The target is arsenate reductase (glutaredoxin) from a Planctomycetota bacterium.

Target sequence: MWSRPPLFAILFGMTATTVWFNPNCSKCRAVREILTERGVEADYRHYLETPPTLEELARVLEGMDGTAQNILRSKEAAYGELGLAEATDGECLQALTAHPELLNRPILEHEGKSIVARPAELALDLL

Starting binder: NRVERKIKQYISIMMYYLRRYNNTSSGEIAEMIFNRLMSVHREYVRFMRRYPKYRRFVRRVLRQ

Predicted complex (target, then binder):
């Protein structure tokens, strides 16, 4: 099964803005529109097709002021089924690798900083 | 400058495919675009080996 890697940094040897992206999510599409209007190039990480790795998730948390709870969607069935409200950060990140639908979105990473862009306009604070 | 124009052409083509790649909902279409993009990228890498002093120019183009 083919996985969709993010490619900008690979192609150009440059750190890019990464947007953790679901094309069926209106806030993800709004972030894409904001970045496009501003001429900001980004890698759109399609995490439902290619689940996040522990390394990627740890990097996201290191770049933000928060815990794994900030990047979880508590409304997903897996959240309750896995008891994630009571889980450690490590347990939450492990769950995210197996159940990528749990990932809150959009998430932006830029120069070692991370933000959950809800509302989408928070994307501008990171650039 | 002929070298700068050729580099801009490579970047334009790669960015076109990269945007298509990022924006499609279809994994099958994304794979097809990926294969084409990698083919163009191989040509670009070969060209840049001949002109390594232009690496800063590439960075300037991408920041705009």
């Amino acid at each position: 099964m083919w996985s969709r890697p993010p490619l900008f940094a690979i192609l150009f040897g440059m750190t890019a803005t990464t947007v953790w992206f679901n094309p069926n999510c209106s806030k993800c599409r709004a972030v894409r529109e904001i970045l496009t209007e501003r001429g900001v190039e980004a890698d759109y990480r399609h995490y439902l097709e290619t689940p996040p790795t522990l390394e990627e998730l740890a990097r996201v948390l290191e770049g933000m002021d928060g815990t794994a709870q900030n990047i979880l969607r508590s409304k997903e069935a897996a959240y309750g089924e896995l008891g994630l409200a009571e889980a450690t950060d490590g347990e939450c990140l492990q769950a995210l690798t197996a159940h990528p639908e749990l990932l809150n979105r959009p998430i932006l990473e830029h120069e070692g900083k991370s933000i959950v862009a809800r509302p989408a306009e928070l994307a501008l604070d990171l650039l | 400058n002929r070298v700068e124009r050729k580099i801009k052409q490579y970047i334009s083509i790669m960015m076109y495919y990269l945007r298509r790649y990022n924006n499609t909902s279809s994994g099958e279409i994304a794979e097809m675009i990926f294969n084409r993009l990698m083919s163009v990228h191989r040509e670009y890498v070969r060209f840049m080996r001949r002109y390594p002093k232009y690496r800063r120019f590439v960075r300037r183009v991408l920041r705009q």

All structures and binding outcomes here are computed predictions, not experimental measurements.

The first mutant changes binder histidine 41 to lysine, in helix 2, and is inferior by the score. Neither it nor the starting design settles into a reliable position on the target, so there are no contacts to explain the difference. The starting design stays.

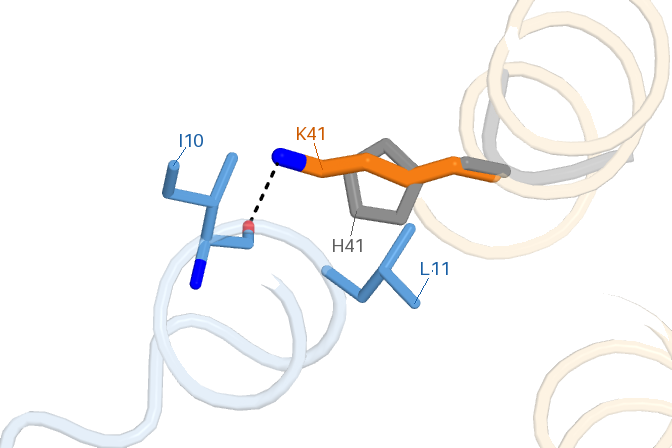
Histidine 41 to lysine, with the old binder overlaid on the new pose: old side chain gray, new one orange, and target Ile10 and Leu11 blue. Throughout, dashed lines are the polar contacts of just the one model drawn; a bond that most other predictions lack is treated as absent in the text.

Swapping leucine 37 to valine, also in helix 2, makes the modelled interaction stronger. The binder now docks convincingly, with Val37 against target Leu7 and Leu11. The shorter side chain may fit this hydrophobic helical surface more comfortably than leucine does. This becomes the best design so far.

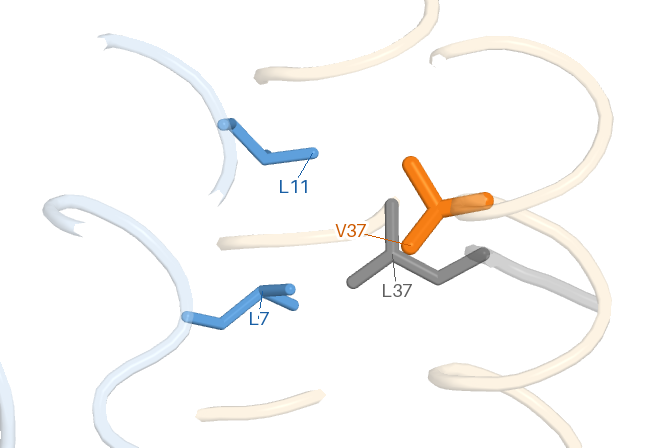
Leucine 37 to valine, beside target Leu7 and Leu11.

Asparagine 23 to aspartate in helix 1, together with leucine 62 to glutamate in helix 3, is disfavored by the calculation. Before the swaps, Asn23 hydrogen-bonds to target Arg32, and Leu62 lies against target Phe8, Phe12 and Met14; afterwards the binder's placement is uncertain. Putting a charge on that nonpolar patch is a plausible cost, though the two swaps cannot be separated. Neither is kept.

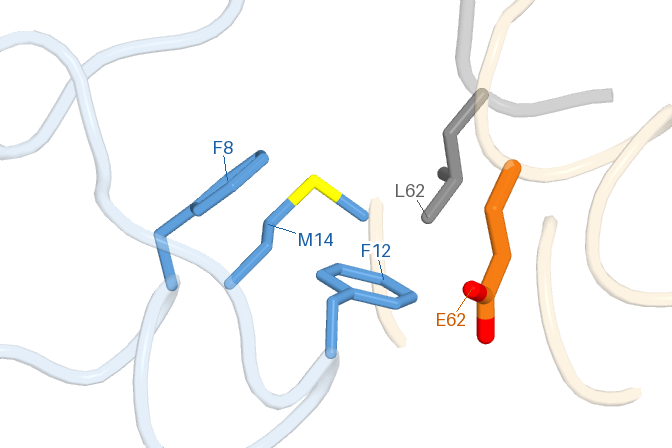
Leucine 62 to glutamate, with target Phe8, Phe12 and Met14.

Changing arginine 19 to glutamine in helix 1 and alanine 30 to serine in helix 2 leaves the score essentially level. Position 19 has no persistent partner either way. Ala30 rests on target Trp2 and Arg4, whereas serine hydrogen-bonds to Trp2, and binder Leu62 loses touch with target Met14. It looks like an even trade, and the mutant is set aside.

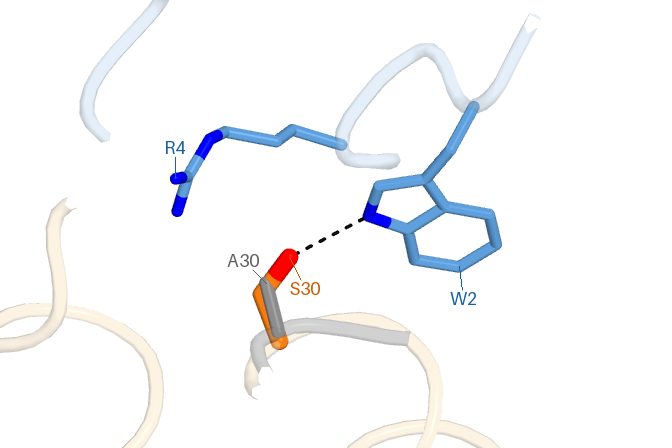
Alanine 30 to serine, next to target Trp2 and Arg4.

The next mutant combines methionine 14 to lysine in binder helix 1, valine 37 to leucine and histidine 41 to arginine, and is expected to reduce affinity sharply. All three original residues touch target Leu11, with the methionine also reaching target Phe12, and the mutant has no dependable docking. Restoring Leu37 might be enough to explain that, although new charges beside a hydrophobic surface could contribute. All three swaps are dropped.

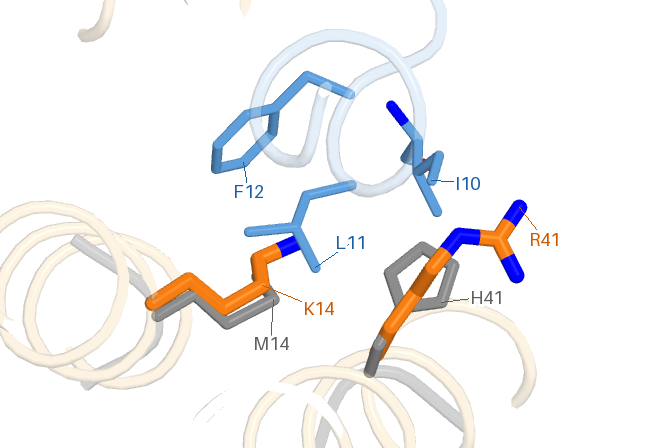
Histidine 41 to arginine and methionine 14 to lysine, overlaid on the earlier pose with target Ile10, Leu11 and Phe12.

With asparagine 23 to tryptophan, histidine 41 to lysine and, in helix 3, arginine 59 to lysine, the design is superior by the score. Trp23 replaces a hydrogen bond to target Arg32 with a broad ring laid against Arg32 and Thr36. Lys41 still leans on target Leu11, but its hydrogen bond goes to the backbone of Ile10 instead of Leu11. Position 59 gives up a glancing contact with target Met14. All three swaps carry forward, including the lysine that was disfavored alone in the starting design, though this mutant cannot apportion the credit.

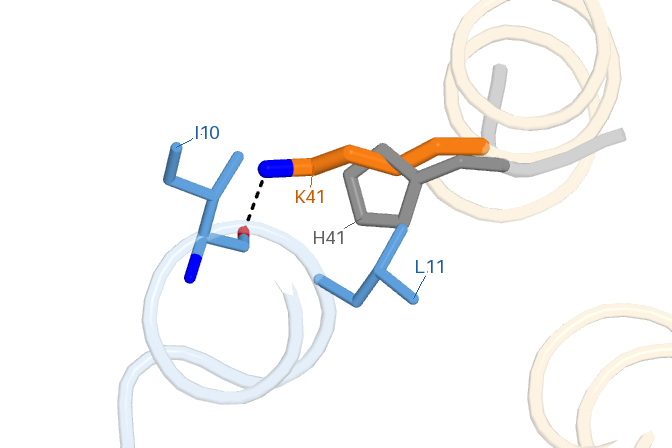
Histidine 41 to lysine, alongside target Ile10 and Leu11.

Two helix 1 swaps, isoleucine 11 to valine and methionine 15 to lysine, are strongly favored by the calculation. Met15 lies against target Phe12 and Glu41, while Lys15 forms a salt bridge with that glutamate, which sits on a strand. Val11 only grazes target Phe12, where isoleucine makes fuller contact. The new charge pair is the likelier source of the gain, but neither swap is tested alone. Both join the best design so far.

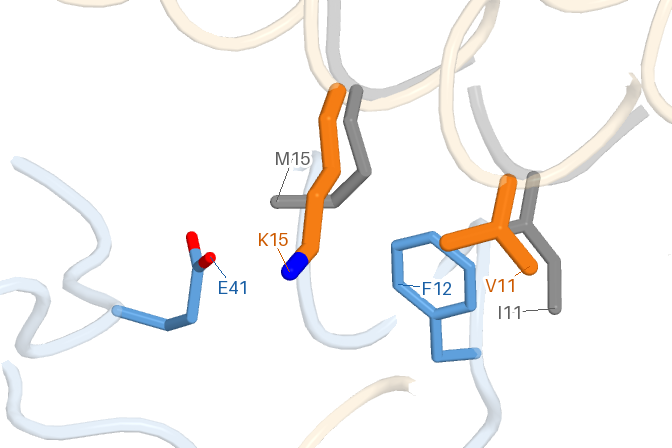
Methionine 15 to lysine and isoleucine 11 to valine, with target Phe12 and Glu41.

Reverting tryptophan 23 to asparagine makes the modelled interaction much weaker. The small amide just brushes target Arg32 and no longer reaches Thr36, and binder Leu62 slips off target Met14. This single swap shows that the tryptophan matters, probably because its ring covers the nonpolar parts of the arginine and threonine. Trp23 stays.

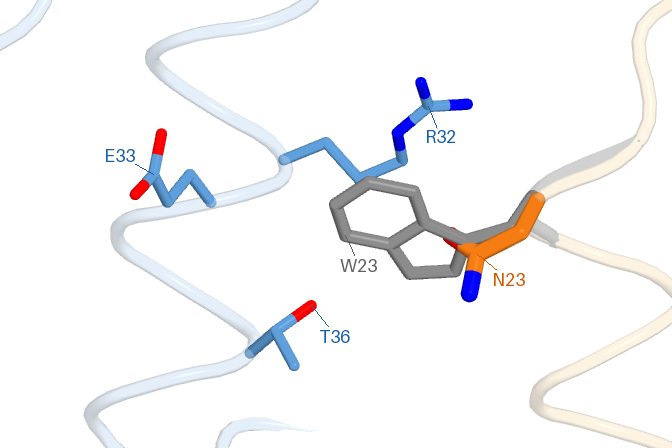
Tryptophan 23 to asparagine, near target Arg32, Glu33 and Thr36.

Pairing glutamate 31 to arginine in helix 2 with leucine 62 to alanine gives a mutant that is far inferior by the score. Position 31 still touches target Trp2, and Ala62 keeps target Phe12 but loses Met14. Elsewhere, binder Lys15 loses its salt bridge and binder Ser25 its backbone hydrogen bond to target Arg4. New contacts from binder Val11, Leu18 and Tyr21 apparently fail to compensate, and the pair is discarded.

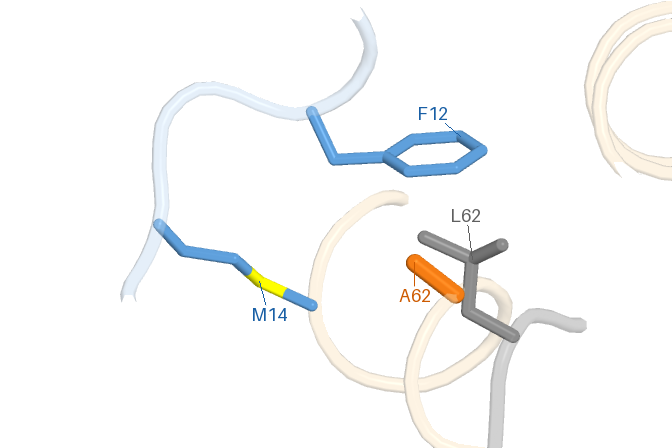
Leucine 62 to alanine, facing target Phe12 and Met14.

Made together, lysine 8 to arginine in helix 1, phenylalanine 34 to valine in helix 2 and leucine 62 to alanine are neither clearly favored nor disfavored by the calculation. Binder position 8 has no lasting contact in either form. Val34 keeps target Trp2, Pro5 and Leu7 but falls short of Ile10, while Ala62 here retains both target Phe12 and Met14. Binder Tyr21 loses target Trp2, but added contacts from binder Val11, Lys41 and Lys59 may offset the losses. The best design so far is unchanged.

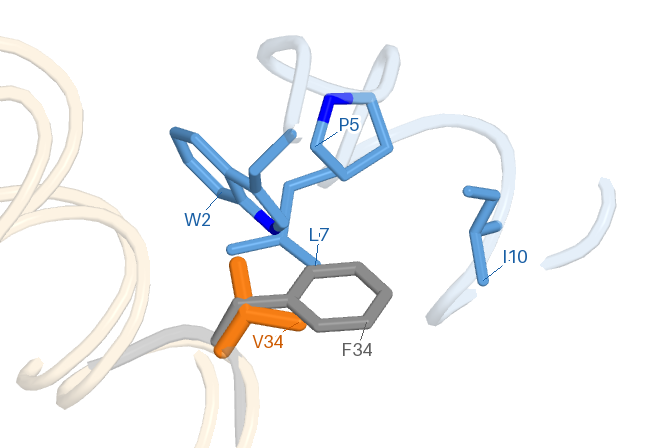
Phenylalanine 34 to valine, among target Trp2, Pro5, Leu7 and Ile10.

Leucine 18 to methionine in helix 1, with valine 37 to glycine, is expected to reduce affinity greatly. Leu18 sits on target Leu7 and Phe8, and Val37 on target Leu7 and Leu11; without them the binder cannot be placed reliably. Glycine removes a hydrophobic side chain and tends to loosen a helix, making it a natural suspect, but the methionine may share the blame. Neither is retained.

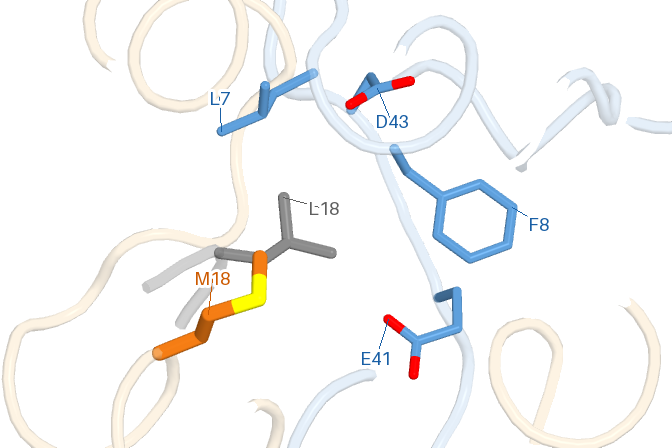
Leucine 18 to methionine, overlaid on the earlier pose with target Leu7, Phe8, Glu41 and Asp43.

In helix 2, isoleucine 29 to glutamate plus glutamate 31 to arginine leaves the modelled interaction about as strong as before. Position 29 holds no stable contact, and either charge at 31 rests against target Trp2. Binder Trp23 picks up target Glu33 as binder Leu62 loses target Met14. Arg31 and Ala62 are thus each tolerated in other company, so their poor showing together may reflect the combination. These swaps are not adopted.

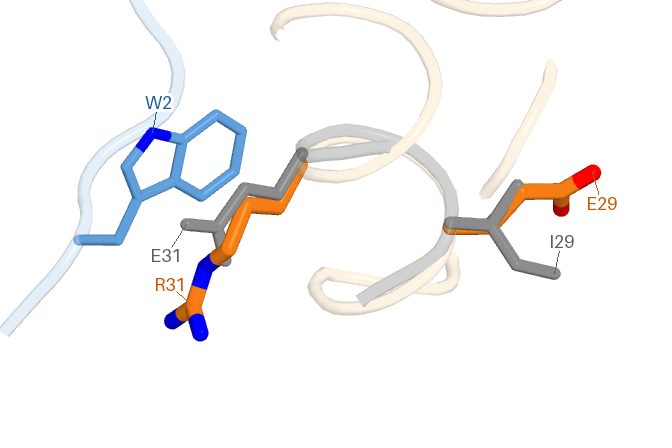
Glutamate 31 to arginine and isoleucine 29 to glutamate, with target Trp2.

Glutamate 28 to arginine in helix 2, combined with phenylalanine 34 to valine and leucine 62 to alanine, is about equal by the score. Position 28 engages nothing consistently. Again Val34 gives up target Ile10, Ala62 keeps its partners, and binder Val11 and Lys41 gain contacts. Binder Trp23 also reaches target Glu33, while binder Tyr21 loses target Trp2 and binder Asn22 its hydrogen bond to the backbone of target Ala42. The changes seem to cancel, and none is carried forward.

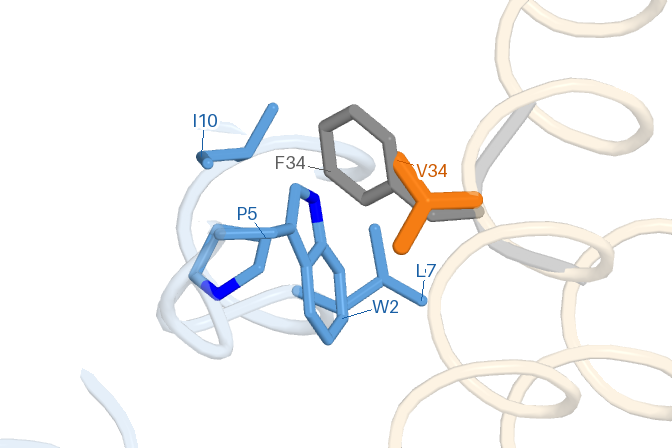
Phenylalanine 34 to valine, shown with target Trp2, Pro5, Leu7 and Ile10.

Three helix 1 swaps, valine 11 to alanine, leucine 18 to methionine and arginine 19 to phenylalanine, are heavily disfavored by the calculation and are dropped. No trustworthy binding position remains. Val11 and Arg19 only skim target Phe12 and Thr36, respectively, whereas Leu18 is seated on target Leu7 and Phe8. Both mutants carrying Met18 lose their docking, which suggests a preference for branched leucine without isolating it.

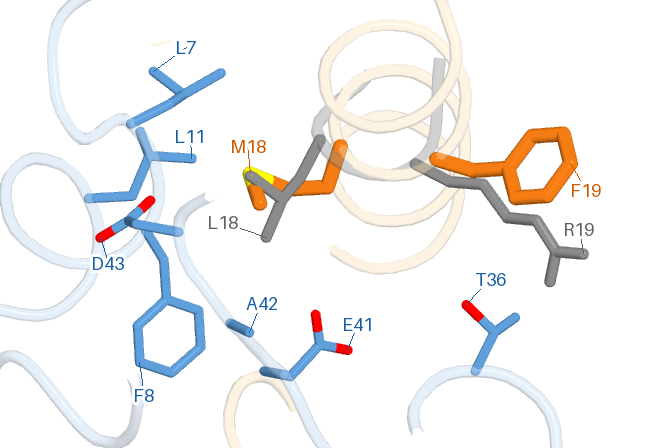
Leucine 18 to methionine and arginine 19 to phenylalanine, with target residues including Leu7, Phe8 and Thr36.

When tyrosine 21 to tryptophan in helix 1 accompanies serine 26 to glutamine in the following loop, the modelled interaction gets far weaker. Tyr21 nestles among target Trp2, Arg4 and Leu7 and hydrogen-bonds to the backbone of Pro5, while the mutant has no well-defined placement. A bulkier ring without the hydroxyl may not fit there, though the loop swap could also be responsible. Both are rejected.

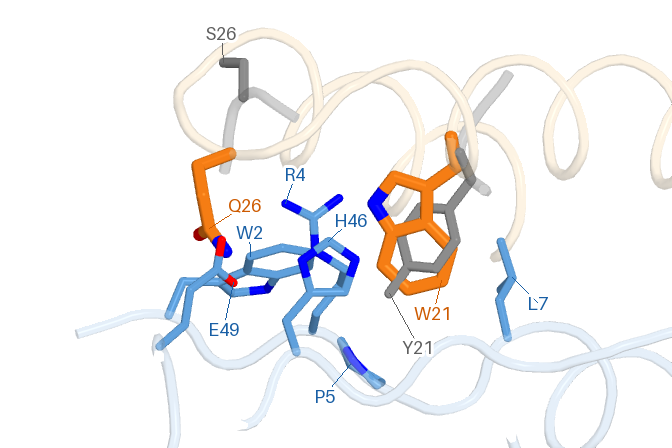
Tyrosine 21 to tryptophan and serine 26 to glutamine, overlaid on the earlier pose with target Trp2, Arg4, Pro5, Leu7, His46 and Glu49.

On its own, serine 26 to glutamate is markedly inferior by the score. Either residue only brushes target Arg4, so the local contact explains little. Binder Tyr21 gains a backbone hydrogen bond to that arginine as binder Ser25 loses one, the Lys15 salt bridge breaks, and Trp23 leaves target Thr36. A longer, charged side chain may disturb the loop and shift the whole binder. Ser26 stays.

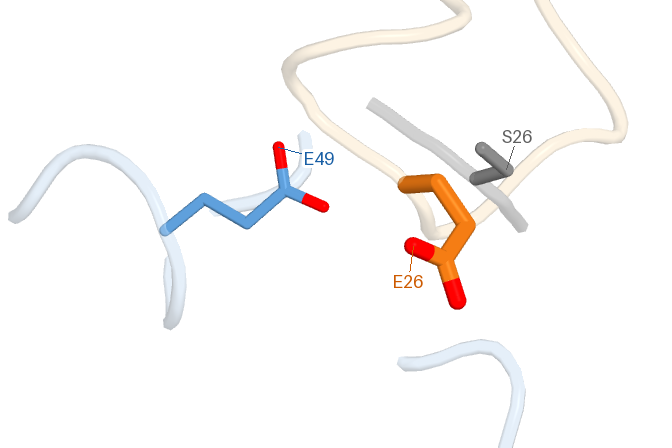
Serine 26 to glutamate, with target Glu49.

The best design overall carries isoleucine 11 to valine, methionine 15 to lysine, asparagine 23 to tryptophan, leucine 37 to valine, histidine 41 to lysine and arginine 59 to lysine. It is far superior to the start by the score, and its interface is predicted with confidence.

Final binder: NRVERKIKQYVSIMKYYLRRYNWTSSGEIAEMIFNRVMSVKREYVRFMRRYPKYRRFVKRVLRQ

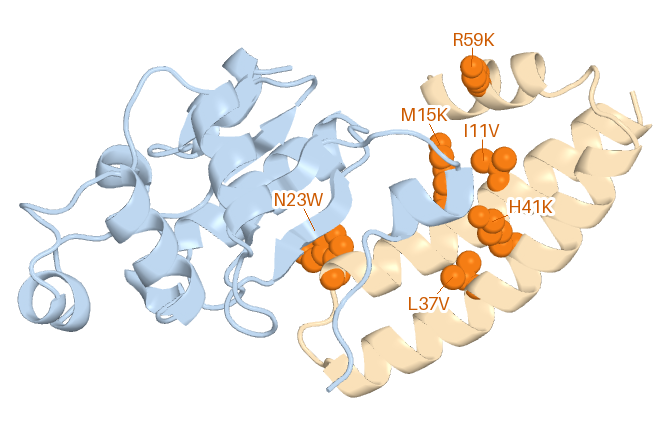
The whole final complex, with the target pale blue, the binder pale orange and the side chains that differ from the start as orange spheres.

The predictions favor a binder that covers the target's hydrophobic helix, from Leu7 to Phe12, with nonpolar side chains: binder Met14, Leu18, Phe34, Val37, Met38 and Leu62, with Lys41 adding a hydrogen bond to the target backbone. Valine is preferred to leucine at 37, whereas 34 and 62 can shrink in some combinations. Around this core, the favored design has a positive charge at 15 for target Glu41, a large aromatic at 23 for target Arg32 and Thr36, and tyrosine at 21 against the target's N-terminal loop. Its own loop keeps a small serine at 26, with backbone hydrogen bonds from Thr24 and Ser25 to target Arg4. The calculations argue against asparagine at 23 and glutamate at 26 and, less certainly because these come only in combined swaps, against charges at binder positions 14 and 62, methionine at 18, tryptophan at 21 and glycine at 37.